Student: How does a binder grip a site crowded with arginines, where positive charges sit among small polar residues, prolines and glycines? The target is a NUMOD4 domain-containing protein from Nocardiopsaceae, and the design is a 91-residue minibinder.

Target: MSDFSAVWRSIQACTGQEFRTKSGRPFTYTAHDGYVHLDNTDRSISRTDFSRAYALMPLRGPGRLTRLVQGPSYVFGILTDDRIRG

Starting binder: SEEEEAEEFIQFLIGNLQDLVLDLIGDPDGIIGLFDLREFFEQLNLRQLEAMERVLKRIYRRLRRKGKRRAARKVRRAIRLVRRFIRARRQ

The predicted pose of the binder on its target:
Amino acid sequence: MSDFSAVWRSIQACTGQEFRTKSGRPFTYTAHDGYVHLDNTDRSISRTDFSRAYALMPLRGPGRLTRLVQGPSYVFGILTDDRIRG
Amino acid sequence: SEEEEAEEFIQFLIGNLQDLVLDLIGDPDGIIGLFDLREFFEQLNLRQLEAMERVLKRIYRRLRRKGKRRAARKVRRAIRLVRRFIRARRQ
């Protein structure tokens, strides 16, 4: 398990790559200036939101994140991906 | 104000609901999508649940009007689920 700074660097490095929500819905994002900007919506998700979600892992799905972060489906999909989780 | 903050939080929850509904519609059997919605609804009070129900009913009616029958059926399952939580909160 990496500390969050390493996780955030991995998220930044994967800009433009295809990710999937838990249900398999594909998406891409651009990581820029402390935010993840989803390419298929106008939603932006802060580094702080990712940090909050990371602190709660492991989770079985995005449902527990829905009061805490913007875009819980995307946050969960990113944080559980092997490119990010390691 | 407290009322303004409560309404802003409900708008935040609505945005997240809409994302989970997209995952539900895209989920072939709906099992993953409904599990995630159950975890979401478990965290909500009565006022928030009632707001989620109103949004789900609006989405359902829109899908029906557009002829999206399979998607509408999945949203109807979500409506039945949120209604169970509403009833539980009122007990």
């Amino acid at each position: 398990m990496s500390d969050f700074s390493a996780v955030w660097r991995s998220i930044q490095a994967c800009t433009g790559q295809e990710f999937r929500t838990k249900s398999g819905r594909p998406f891409t994002y651009t990581a820029h200036d402390g935010y993840v900007h989803l390419d298929n919506t106008d939603r932006s998700i802060s580094r702080t939101d990712f940090s909050r979600a990371y602190a709660l892992m492991p989770l079985r799905g995005p449902g527990r994140l829905t009061r805490l972060v913007q875009g819980p489906s995307y946050v969960f999909g990113i944080l559980t991906d092997d490119r990010i989780r390691g | 104000s407290e009322e303004e903050e409560a309404e802003e939080f409900i708008q935040f929850l609505i945005g997240n609901l809409q994302d989970l509904v997209l995952d539900l519609i895209g989920d072939p059997d709906g099992i993953i999508g409904l599990f995630d919605l159950r975890e979401f609804f478990e965290q909500l009070n009565l006022r928030q649940l009632e707001a989620m129900e109103r949004v789900l009913k609006r989405i359902y009616r829109r899908l029906r009007r557009k002829g999206k029958r399979r998607a509408a059926r999945k949203v109807r399952r979500a409506i039945r689920l949120v209604r169970r939580f509403i009833r539980a909160r009122r007990q």

Tutor: It has to make up for the water it strips from those polar groups while fitting closely around them. Every structure and outcome here is computed, not measured. Each variant is made from the best design so far, the template, and compared with it.

Student: Is N16→W + L22→D better, worse or the same for binding?

Tutor: Far worse, by prediction. Binder N16 hydrogen-bonds to target R43 and the backbone of T66, V69 and G71, while binder L22 rests on target R25. The variant cannot be placed reliably. Tryptophan may be too bulky for that polar niche, but the effects of the two edits can't be separated.

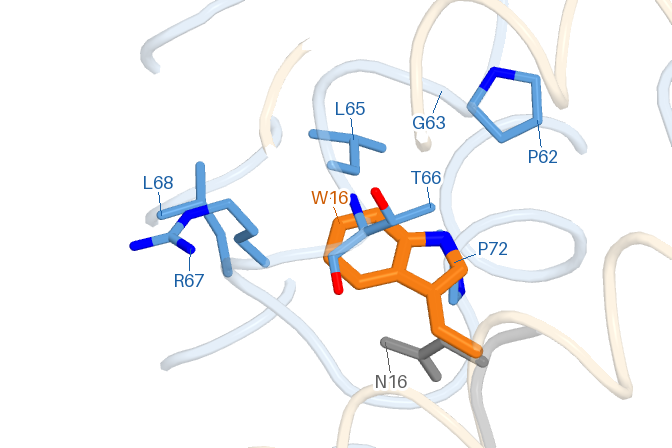
N16→W overlaid on the template's pose near target T66, R67 and P72, with the old side chain gray, the new one orange and target residues blue. These views use one predicted model apiece and draw its polar contacts as dashes; the text follows the consensus of the predictions, so the two can differ.

Student: Might E39→K be expected to bind more poorly?

Tutor: Yes, poorer binding is expected. E39, on the binder's second helix, forms a salt bridge with target R64. Lysine puts a positive charge beside that arginine, and binder E42 loses its own bridge to it.

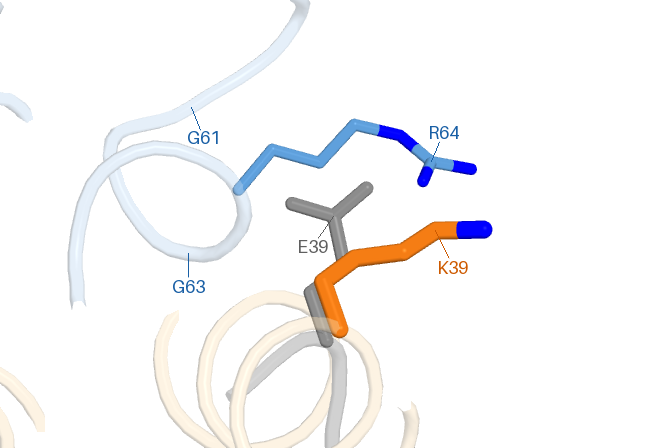
E39→K with target G61, G63 and R64.

Student: Say whether F12→L + E39→H raises binding.

Tutor: It doesn't; predicted binding falls. F12, on the binder's first helix, lies against target R67, V69 and Q70, whereas leucine reaches only Q70. Histidine still touches target G63 and R64 but lacks the salt bridge. Either loss could matter.

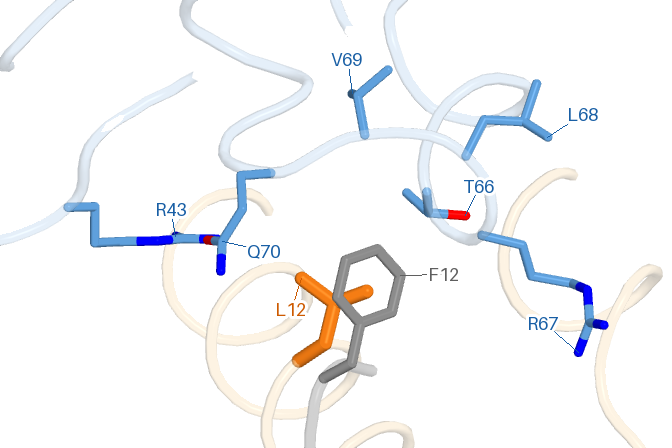
F12→L with target R67, V69 and Q70.

Student: Should I expect E2→P + I32→T to leave binding intact, or change it?

Tutor: Change it for the better, the prediction says, so this becomes the template. Binder position 2 has no lasting target contact either way, and position 32, on the second helix, touches target K22 before and after. The contacts don't explain the gain or show which edit supplies it.

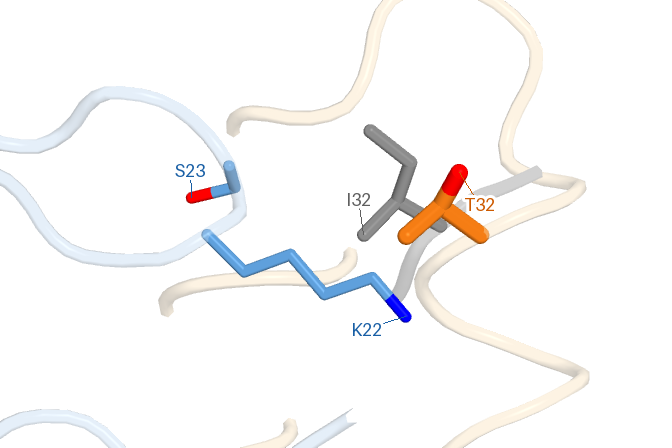
I32→T with target K22 and S23.

Student: Is E39→R better than this template, worse or the same?

Tutor: Worse, as modelled. Arginine keeps the packing against target G63 and R64, but a like charge replaces the salt bridge. As with lysine, repulsion seems to outweigh new contacts between binder D36 and target G61 and G63.

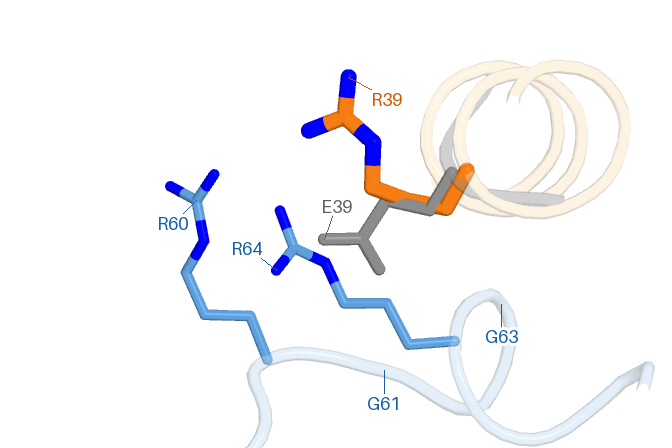
E39→R with target R60, G61, G63 and R64.

Student: Might G26→F weaken binding?

Tutor: No; it is predicted to bind better, and the edit is kept. The glycine, in the binder's first helix, only grazes target S23, while phenylalanine lies along S23, G24, R25 and P26. The added contact may help, as may replacing a flexible glycine within a helix.

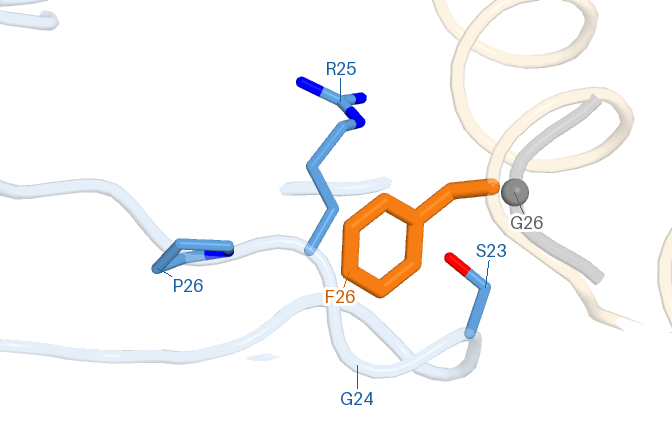
G26→F with target S23, G24, R25 and P26.

Student: Tell me whether F40→M raises binding.

Tutor: It does in the prediction, and M40 joins the template. Both side chains reach from the second helix to target T66, so the contacts offer no clear reason. Flexible methionine may simply fit more comfortably.

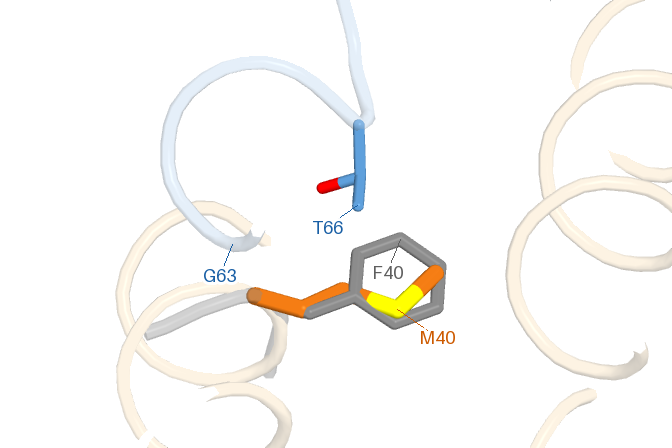
F40→M with target G63 and T66.

Student: Would N16→V leave binding intact, or change it?

Tutor: Change it, with a large predicted loss. Valine still touches target T66 and P72, but its side chain cannot hydrogen-bond to R43 or the target backbone. Nearby, binder L13 loses contact with target R67, and binder L20 with target T66. This suggests that asparagine's amide, both donor and acceptor, anchors the first helix.

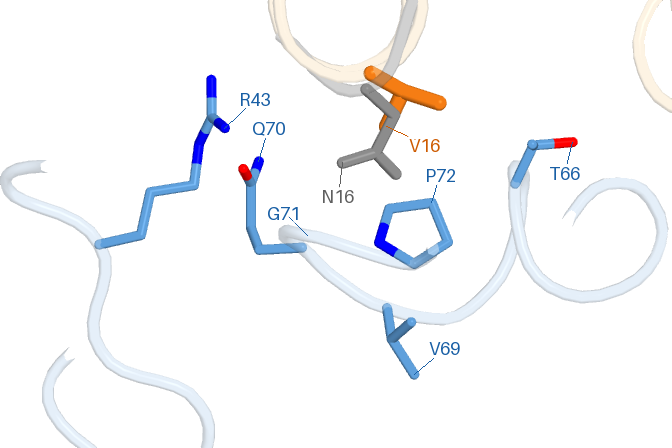
N16→V with target R43, T66, V69, G71 and P72.

Student: Does F9→E come out better, worse or the same?

Tutor: About the same in computed binding, so the template stands. Binder F9, in the first helix, leans on target R67, and glutamate forms a salt bridge with it instead. One interaction apparently substitutes for the other.

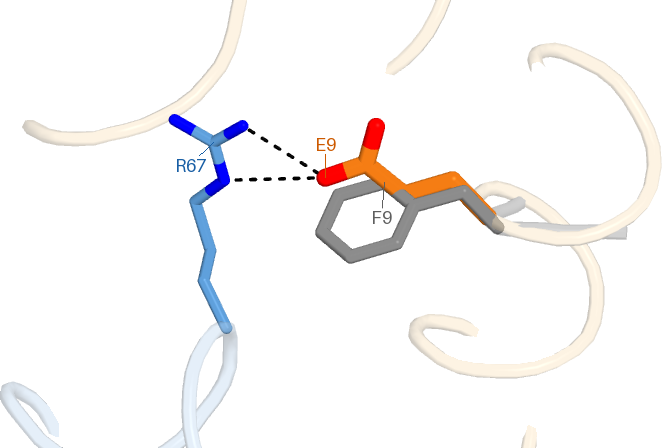
F9→E with target R67.

Student: Might D23→Q bind more poorly?

Tutor: No; similar binding is expected. Binder D23, in the first helix, hydrogen-bonds to target T21, S23 and S73 and pairs with R25. Glutamine keeps the bonds to T21 and S23 but loses the salt bridge. Binder D19 meanwhile trades its bridge to target R43 for hydrogen bonds to S73, which may compensate.

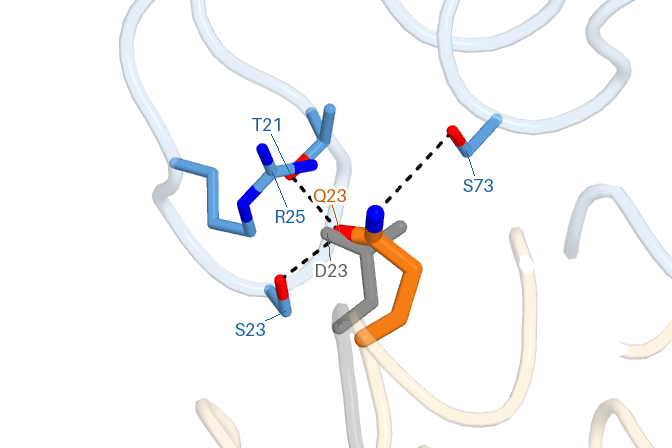
D23→Q with target T21, S23, R25 and S73.

Student: Say whether F26→A raises binding.

Tutor: It doesn't; predicted binding is flat, and the template keeps F26. Alanine touches only target R25, giving up S23, G24 and P26. So the earlier gain probably owes less to the ring than to replacing glycine or reaching R25.

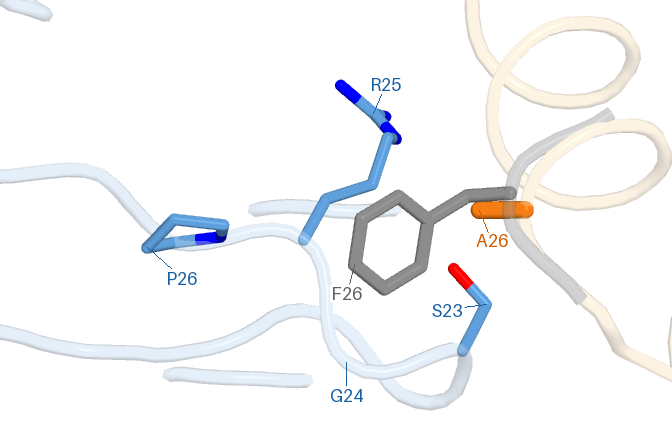
F26→A with target S23, G24, R25 and P26.

Student: Should I expect M40→F + Q43→V to change binding?

Tutor: Yes, for the worse, as modelled. Binder position 40 still meets target T66. Binder Q43, in the second helix, hydrogen-bonds to the backbone of target G63 and touches R64 and R67; valine retains only the R67 contact. Undoing the helpful methionine could account for the drop, so valine's share is unclear.

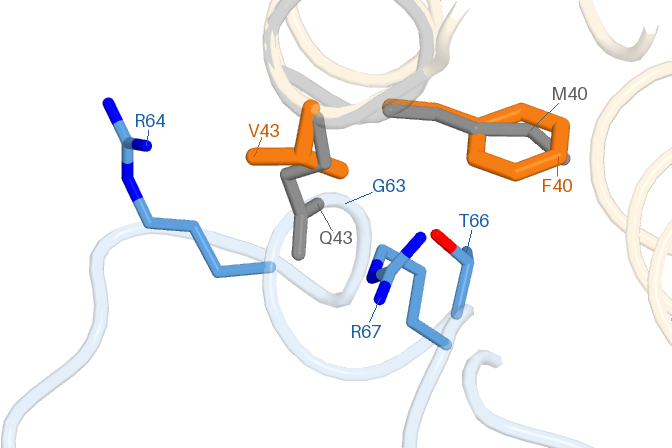
M40→F + Q43→V with target G63, R64, T66 and R67.

Student: Is D19→L better, worse or the same?

Tutor: About the same, by prediction. This first-helix position loses its salt bridge to target R43, and binder N16 also lets go of that arginine. Leucine keeps the contact with target Y74 and adds G71 and S73, perhaps making up the difference.

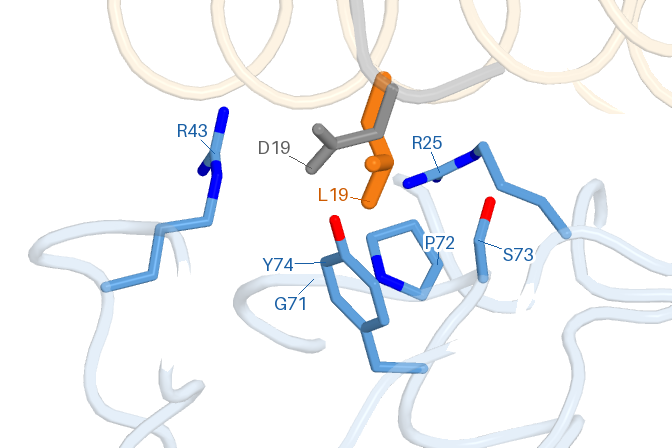
D19→L with target R43, G71, S73 and Y74.

Student: Might D36→L + Q43→E bind more poorly?

Tutor: Yes, far poorer binding is expected. Leucine, on the second helix, stays against target P62 but forfeits the salt bridge to target K22. Glutamate swaps the bond to target G63 for a bridge to R64. Binder L20, F35 and E39 lose packing too. This variant alone can't apportion the damage.

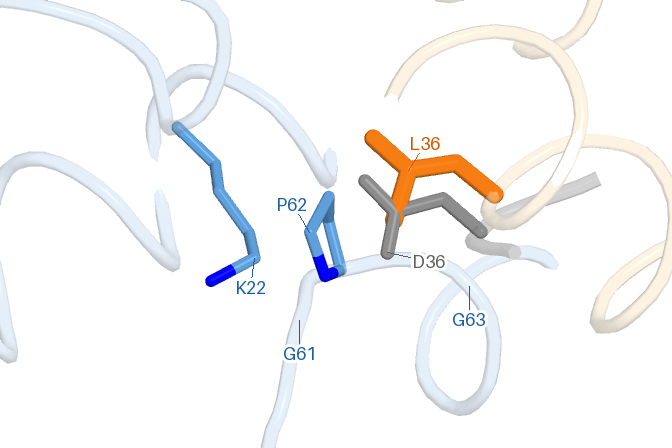
D36→L with target K22, G61, P62 and G63.

Student: Does Q43→E by itself raise binding?

Tutor: It doesn't; computed binding is about level. A bridge to target R64 again replaces the bond to G63. That points to D36→L, alone or in combination with this edit, as the source of the previous large loss.

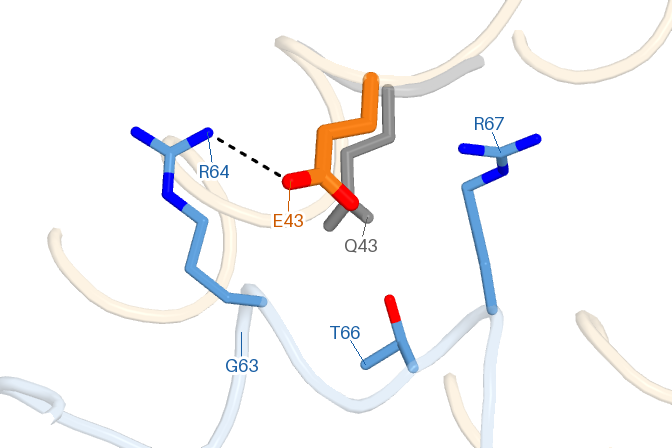
Q43→E with target G63, R64, T66 and R67.

Student: Would F9→K leave binding intact, or change it?

Tutor: Leave it roughly intact, in the prediction. Lysine brings a like charge near target R67, but also lies against it and hydrogen-bonds to its backbone, which may offset the repulsion.

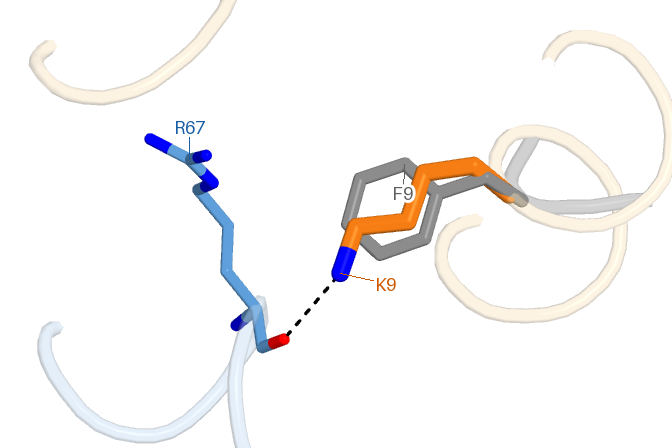
F9→K with target R67.

Student: And is F9→M better, worse or the same?

Tutor: Much the same, as modelled. Methionine hardly reaches target R67, suggesting that the phenylalanine's packing there contributes little.

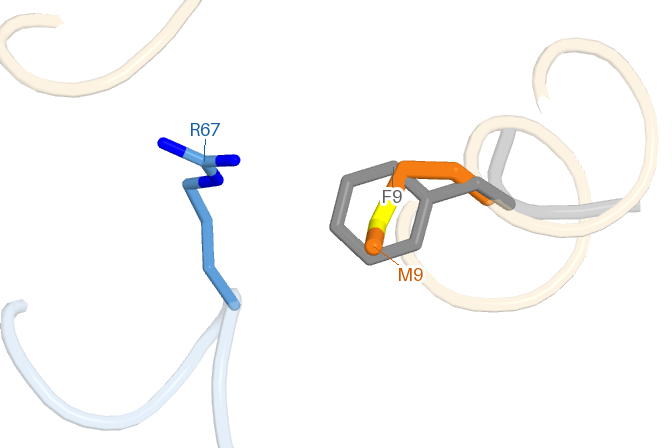
F9→M with target R67.

Student: Which design is best overall?

Tutor: The template carrying E2→P + G26→F + I32→T + F40→M. It is predicted to bind far better than the start, with a confidently modelled interface.

Its sequence: SPEEEAEEFIQFLIGNLQDLVLDLIFDPDGITGLFDLREMFEQLNLRQLEAMERVLKRIYRRLRRKGKRRAARKVRRAIRLVRRFIRARRQ

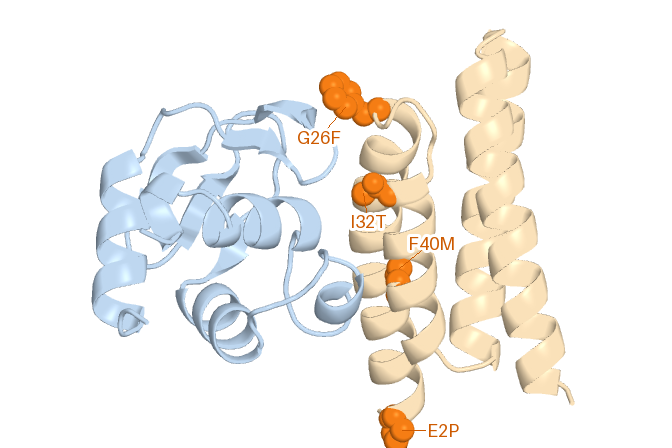
The final complex, with the target pale blue, the binder pale orange and side chains that differ from the start as orange spheres.

Student: So what does this target want from a binder?

Tutor: The predictions favor asparagine at binder position 16, bonding to the target backbone, and acidic side chains at 39 and probably 36, facing target R64 and K22 respectively. They prefer methionine to phenylalanine at binder position 40, and phenylalanine or alanine to glycine at 26. Binder P2 and T32 are favored as a pair, and keeping F12 is prudent, though its role is not isolated.

Binder position 9 accepts varied chemistry, and leucine at 19, glutamine at 23 and glutamate at 43 are each tolerated singly, so not every salt bridge appears essential. What the predictions disfavor is a hydrophobic replacement at 16, a positive charge at 39 and, less certainly, leucine in place of the acid at 36.